# Designing a nanobody against an ArnR1-like winged helix protein

The target is an ArnR1-like winged helix-turn-helix domain-containing protein.

Target sequence: MLQLKEKLHLILKCISTDSMAKLKDMDRTLPLIEHLLFHGFIKELQDEYQEKKYEITDKGIKMLKNIEK

Starting nanobody, numbered sequentially along the chain: QVQLQESGGGLVQPGGSLRLSCAASGTDSSISLYGWYRQAPGKERELVASIITGIGTAYAESVEGRFTISRDNVKNTLYLQMNSLKPEDTAMYYCRDVIYMSWGQGTQVTVSS

Co-folded model of the target and the binder:
């Protein structure tokens, strides 16, 4: 079982590099995304085609750098 | 498998305080993500407070400044301190271990004059 730190790192990295296709197991990933949004580490962008897009925030970048240490 | 049990709900007057507890068993992790959710009659369950152990806490706008989420890692217990309670805070409150996708059974909070 992946540790929480590794899972959050993966999600933030995929968002920051626009690599969302690399995320697997979306049933377990969506609740984590809910909390990342809630904490302000990422924000949701509206898309004309009803596709959900996320963008990492400055707060999220700081958290990602802290995890990478 | 994680088992969660909420307690500490009750009836309180507007302006009052309550402290909810959520006892967790079956897991022991130094980094964890928990949430407190609430569901009022006829409404969807909503996230009101979140804690990522060692990283931070966050709150819904409707409760920010009034509610405080915390965790005692030694007791493996999650808390929600609720101050300045309002009638619109009336709901069933649930804790959730987001990694294991576990829910508690809920504890009722009723704020009424």
């Amino acid at each position: 079982m992946l540790q929480l730190k590794e899972k959050l790192h993966l999600i933030l990295k995929c968002i920051s590099t626009d690599s969302m296709a690399k995320l697997k197991d979306m049933d377990r990933t969506l609740p984590l995304i809910e909390h990342l949004l809630f904490h302000g580490f990422i924000k949701e962008l509206q898309d004309e085609y009803q596709e959900k897009k996320y963008e990492i925030t400055d707060k999220g970048i700081k958290m990602l750098k802290n995890i990478e240490k | 498998q994680v088992q969660l049990q909420e307690s500490g709900g009750g009836l309180v007057q507007p302006g009052g305080s309550l402290r909810l507890s959520c006892a967790a068993s079956g897991t022991d992790s130094s980094i964890s993500l928990y949430g407190w959710y609430r569901q009022a009659p006829g409404k969807e369950r909503e996230l009101v407070a979140s804690i990522i152990t060692g990283i931070g806490t966050a709150y819904a706008e409707s409760v920010e400044g009034r509610f405080t989420i915390s965790r005692d890692n030694v007791k493996n217990t999650l808390y929600l301190q609720m101050n300045s309670l309002k009638p619109e805070d009336t709901a069933m409150y649930y804790c959730r271990d987001v990694i294991y996708m576990s829910w508690g059974q809920g504890t009722q909070v009723t704020v009424s004059s």

All structures and binding outcomes here are computational estimates, and none has been measured.

## CDR1 and its companion loops

Problem: What happens when the binder takes Leu33 to Thr in CDR1, together with Arg96 to Leu and Ile99 to Thr in CDR3?

Solution: Predicted affinity decreases, so the starting design remains the template, the best design so far and the base for the next edits. Binder Leu33 rests against target Leu4 and His35, whereas Thr33 meets Leu32 and His35. Thr99 trades packing against target Leu4 for a backbone hydrogen bond to Arg28, and Leu96 loses arginine's faint contact with target Pro31 and Glu34. Elsewhere, binder Met101 gains target Pro31, while binder Ile52 loses target Leu8. Reduced nonpolar cover of Leu4 is a plausible cause, but the edits cannot be judged separately.

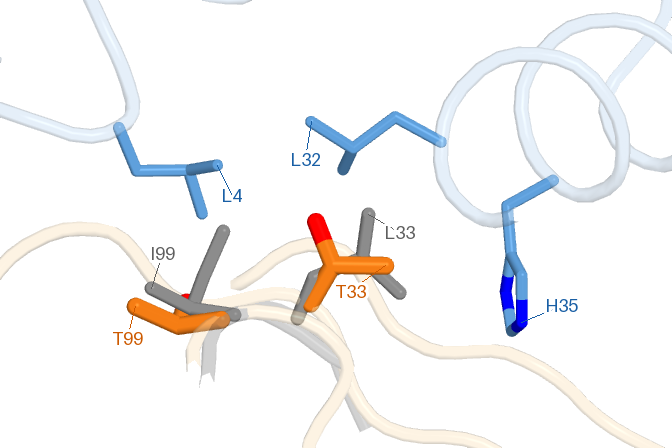
Leu33 to Thr and Ile99 to Thr, with old side chains in gray, new ones in orange, and target Leu4, Leu32 and His35 in blue. Here and below, any dashes link polar atoms that lie close in one sampled model; the discussion ignores those that don't recur across predictions.

Problem: How does a variant fare with Ile31 to Thr and Leu33 to Ile in CDR1, plus Gly56 to Tyr in CDR2?

Solution: Its predicted affinity is much lower, and the template stays. Binder Ile31 lies against target Leu4 and Lys5, but the smaller, more polar Thr31 only grazes Leu4. Ile33 keeps leucine's partners, target Leu4 and His35. Where Gly56 skims target His39, the bulky Tyr56 leans on Phe41. Binder Ile55 loses that same ring, and binder Ile52 loses target Leu8. Poorer hydrophobic packing in either loop could be responsible.

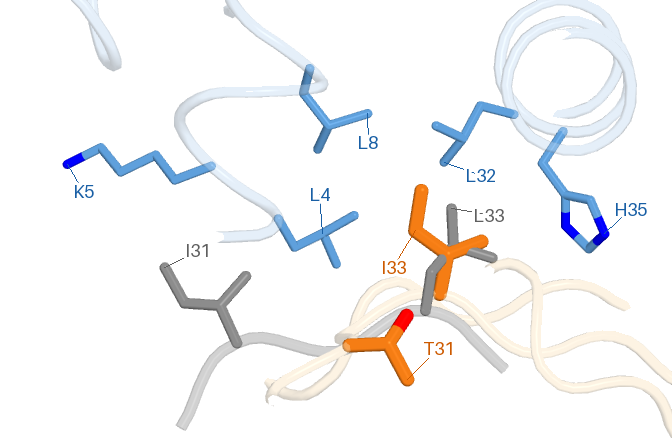
Leu33 to Ile and Ile31 to Thr beside target Leu4, Lys5, Leu8, Leu32 and His35.

Problem: What does Ser32 to Ala in CDR1 do?

Solution: Predicted affinity is about the same, and the template keeps Ser32. Both side chains only brush target Leu4, so the serine hydroxyl appears to contribute little.

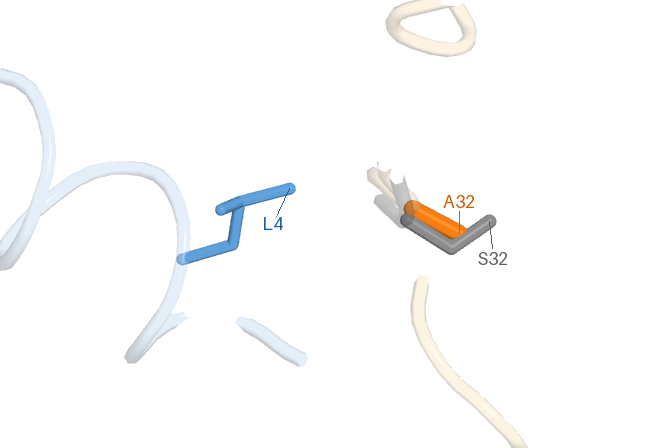
Ser32 to Ala near target Leu4.

Problem: What follows from Ile31 to Met in CDR1?

Solution: Predicted affinity increases, and this variant becomes the template. Met31 has the same partners as isoleucine, target Leu4 and Lys5. Its longer, unbranched side chain may settle more easily against the leucine and the hydrocarbon stem of the lysine. New contacts in CDR3 may also contribute, as binder Arg96 now rests on target Pro31 and binder Met101 reaches target Asp27.

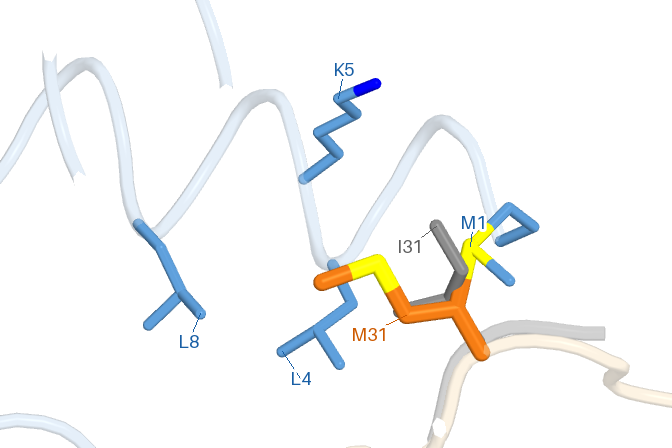
Ile31 to Met with target Met1, Leu4, Lys5 and Leu8.

Problem: With Met31 in place, what is the effect of Ser30 to Asn in CDR1?

Solution: There is little change in predicted affinity, and the edit is left behind. Neither polar side chain makes a lasting contact with the target, which is consistent with a neutral swap.

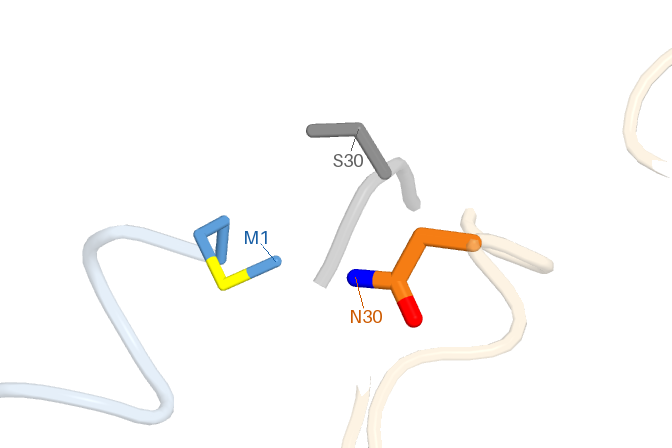
Ser30 to Asn near target Met1, with the old binder laid onto the new pose.

## CDR2 and the edge of CDR1

Problem: How does the template respond to Thr57 to Ser in CDR2?

Solution: Predicted affinity holds steady, so Thr57 stays. The edit removes a methyl group and keeps the hydroxyl. Either residue has only a glancing contact with target His39, so the methyl probably has little to do at the interface.

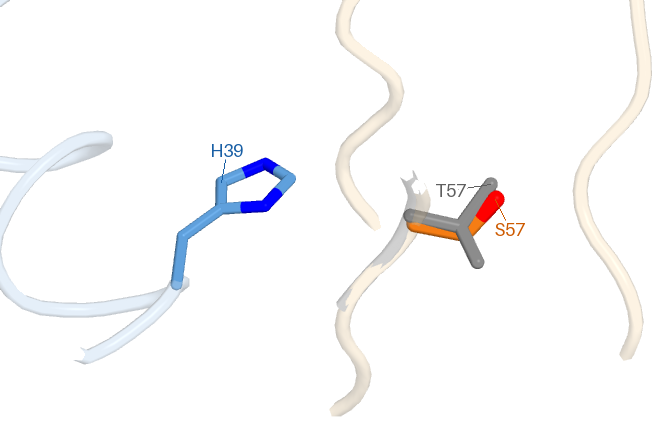
Thr57 to Ser next to target His39.

Problem: What comes of Gly56 to Ser in CDR2?

Solution: Predicted affinity is essentially unchanged, and the template keeps Gly56. Glycine hardly reaches target His39, while serine hydrogen-bonds to it and sits against both His39 and Phe41. However, binder Ile55 loses its own contact with Phe41. The gain and loss may cancel, so a new hydrogen bond has to be weighed against what happens beside it.

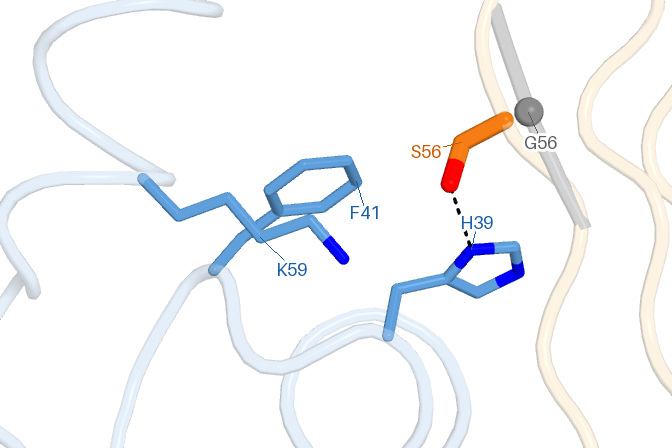
Gly56 to Ser with target His39, Phe41 and Lys59.

Problem: What happens with Ser30 to Gly in CDR1?

Solution: Predicted affinity is higher, and Gly30 joins Met31 in the template. Neither serine nor glycine holds a steady contact with the target, so contacts do not explain the result. Glycine allows backbone angles that are less accessible to serine or asparagine, which might help the loop position its other residues.

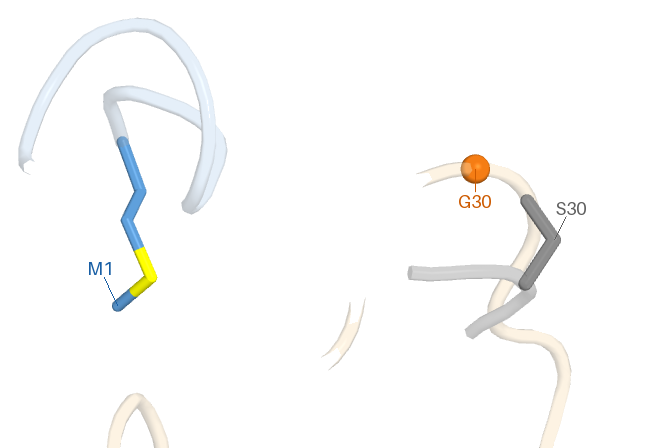
Ser30 to Gly near target Met1.

Problem: What is the result of Tyr59 to Asp in CDR2?

Solution: The variant has about the same predicted affinity and is not carried forward. Exchanging an aromatic ring for a short acid is a large chemical change, but both residues only skim target Phe38. The position seems too peripheral for the difference to matter.

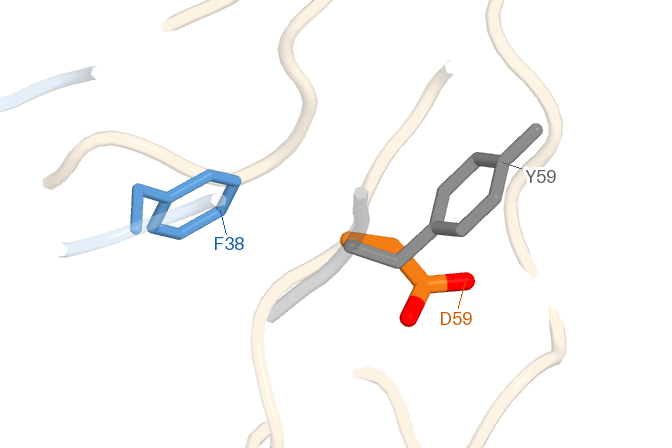
Tyr59 to Asp beside target Phe38.

Problem: Now that the template carries Gly30, what does Gly56 to Ser in CDR2 do?

Solution: Predicted affinity again stays level, and Gly56 remains. Serine turns a faint contact with target His39 into a hydrogen bond and lies against Phe41, while binder Ile55 again gives up that ring. The trade still appears to be even.

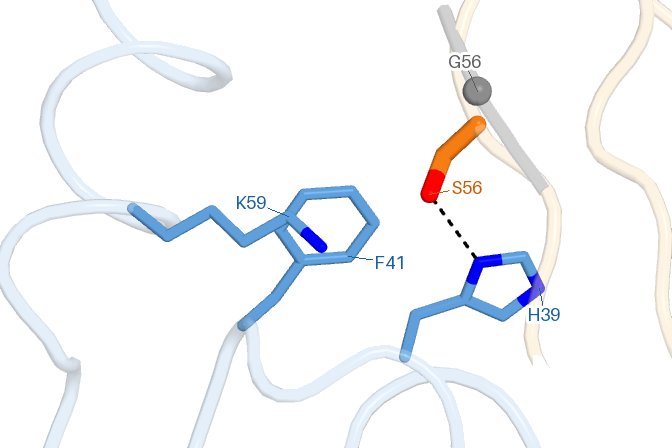
Gly56 to Ser alongside target His39, Phe41 and Lys59.

Problem: How does Ser32 to Ala in CDR1 fare next to Gly30 and Met31?

Solution: Predicted affinity hardly moves, and Ser32 is retained. Even with the two preceding residues changed, serine and alanine each make only marginal contact with target Leu4.

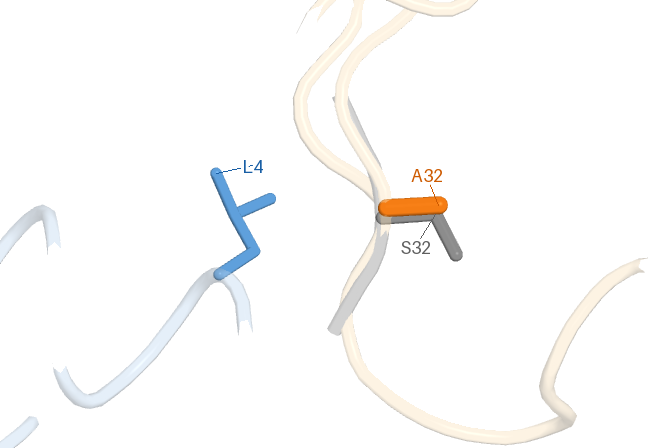
Ser32 to Ala with target Leu4.

Problem: What about Thr57 to Ser in CDR2 on this template?

Solution: Predicted affinity is similar, so the template stands. Both residues graze target His39. Binder Ile55 loses its packing against target Met63, apparently at little cost.

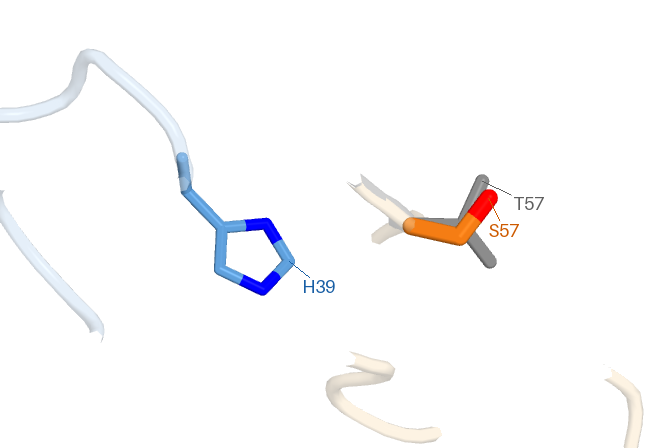
Thr57 to Ser near target His39.

## CDR2 and CDR3 along the target's helices

Problem: What happens when Ala58 to Gly in CDR2 is combined with Arg96 to Leu and Met101 to Asn in CDR3?

Solution: Predicted affinity decreases sharply, and none of the edits is kept. Binder Ala58 fits against target Phe38 and His39, while glycine, lacking the methyl group, scarcely reaches them. Binder Met101 lies along target Arg28, but the shorter, polar Asn101 only brushes Arg28 and Pro31. Arg96 touches target Pro31 lightly in this template, and Leu96 is just as loosely placed by Pro31 and His35.

Binder Ile55 also loses target Phe41 and Met63, although binder Ser50 gains packing against target His35. Thinner packing across both loops probably explains the drop, but no single edit can be blamed.

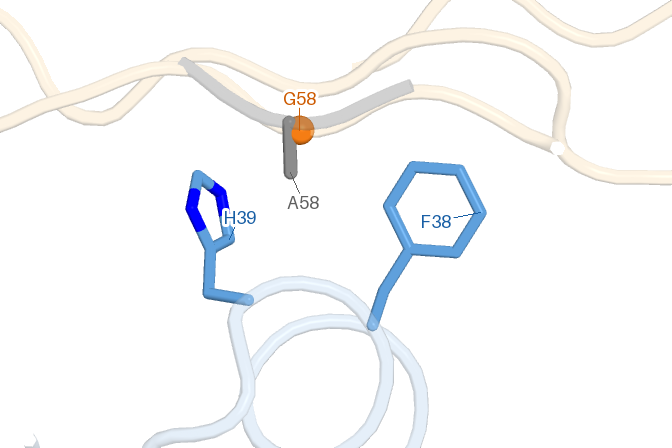
Ala58 to Gly facing target Phe38 and His39.

Problem: What is the effect of Ser50 to Asp in CDR2?

Solution: Predicted affinity is lower, so Ser50 stays. Serine hydrogen-bonds to target His35 and His39 and nestles against Phe38 and His39. Aspartate keeps all of these and adds packing against His35. Nearby, however, binder Tyr37 in the framework loses its hydrogen bond to target Glu34, and binder Val98 loses target Leu32. A likely reading is that a larger, charged group is costly to bury here, especially with the acidic Glu34 in the vicinity.

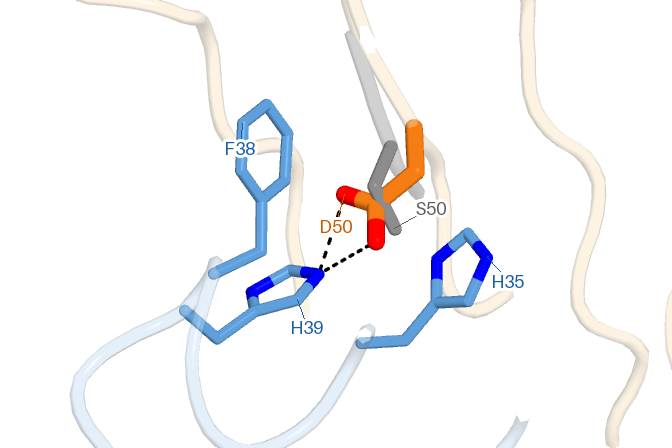
Ser50 to Asp among target His35, Phe38 and His39.

Problem: How does a variant fare with Gly56 to Ser and Tyr59 to Ala in CDR2, plus Ile99 to Phe in CDR3?

Solution: Predicted affinity increases, and all three edits enter the template. Binder Ile99 rests only on target Leu4, whereas Phe99 spreads across Gln3, Leu4 and Lys7 and makes a backbone hydrogen bond to Arg28. Ser56 replaces glycine's faint contact with a hydrogen bond to target His39 and packing against His39 and Phe41. Ala59, like tyrosine, only grazes target Phe38.

The gain comes despite losses: binder Tyr37 no longer bonds to target Glu34, and binder Ile55 and Val98 leave target Phe41 and Leu32, respectively. The Tyr37 and Val98 losses also accompany Asp50, so they alone may not explain that result. The broad ring of Phe99 offers a plausible benefit, and Ser56 alone is neutral, but no variant isolates Phe99 or Ala59, so the credit belongs to the combination.

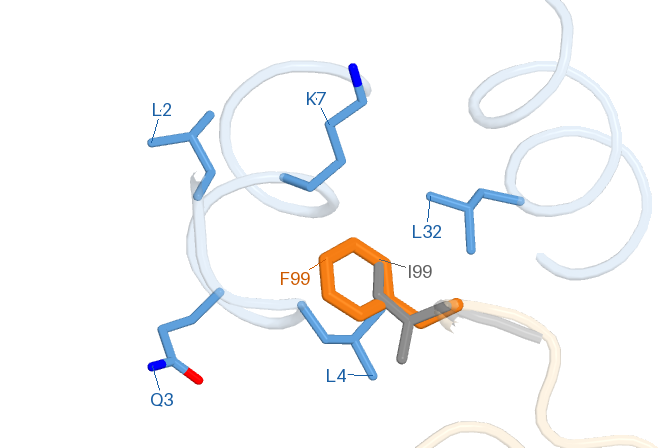
Ile99 to Phe with target Leu2, Gln3, Leu4, Lys7 and Leu32.

Problem: What does Ala59 to Arg in CDR2 do?

Solution: Predicted affinity remains about the same, and Ala59 is kept. The long, positive side chain makes the same slight contact with target Phe38 as alanine, again suggesting a tolerant position.

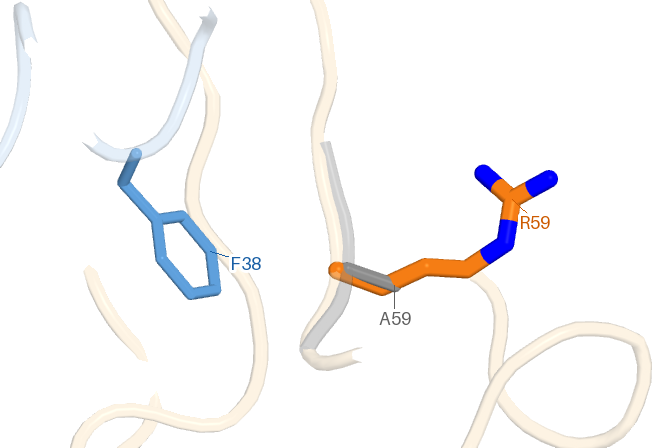
Ala59 to Arg beside target Phe38.

## The whole interface

The best design overall carries Ser30 to Gly, Ile31 to Met, Gly56 to Ser, Tyr59 to Ala and Ile99 to Phe. Its predicted affinity is much higher than that of the starting nanobody, and its interface is modelled with confidence.

Final sequence: QVQLQESGGGLVQPGGSLRLSCAASGTDSGMSLYGWYRQAPGKERELVASIITGISTAAAESVEGRFTISRDNVKNTLYLQMNSLKPEDTAMYYCRDVFYMSWGQGTQVTVSS

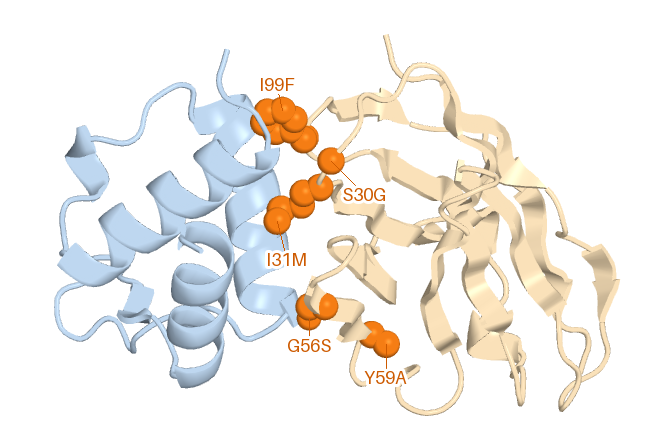
The final complex, with the target in pale blue, the binder in pale orange, and side chains that differ from the start as orange spheres.

The predictions favor small, uncharged residues facing target His35, Phe38 and His39. Binder Ser50 hydrogen-bonds to both histidines, and Ala58 fits against Phe38 and His39. The binder's framework adds Tyr37, bonded to His35, and Leu47 and Ala60 against Phe38. Binder Leu33 and Val98 cover His35, while Ile52 meets target His39 and Phe41, and Ile55 meets target Met63. Most of these supporting positions are never edited, so their roles rest on modelled contacts.

Around target Leu4, the predictions favor generous nonpolar side chains: methionine at binder position 31 and, in company with Ser56 and Ala59, phenylalanine at 99. They also favor glycine at 30, and the best design keeps Met101 along target Arg28. Binder positions 32, 57 and 59 tolerate the substitutions tried.

The predictions disfavor aspartate at binder position 50. They also disfavor, with individual effects unresolved, combinations that put threonine at 31, 33 or 99, tyrosine at 56, glycine at 58, leucine at 96 or asparagine at 101. Each of those combinations gives up some of the nonpolar packing around the hydrogen-bonded histidines or along the neighboring helical surface.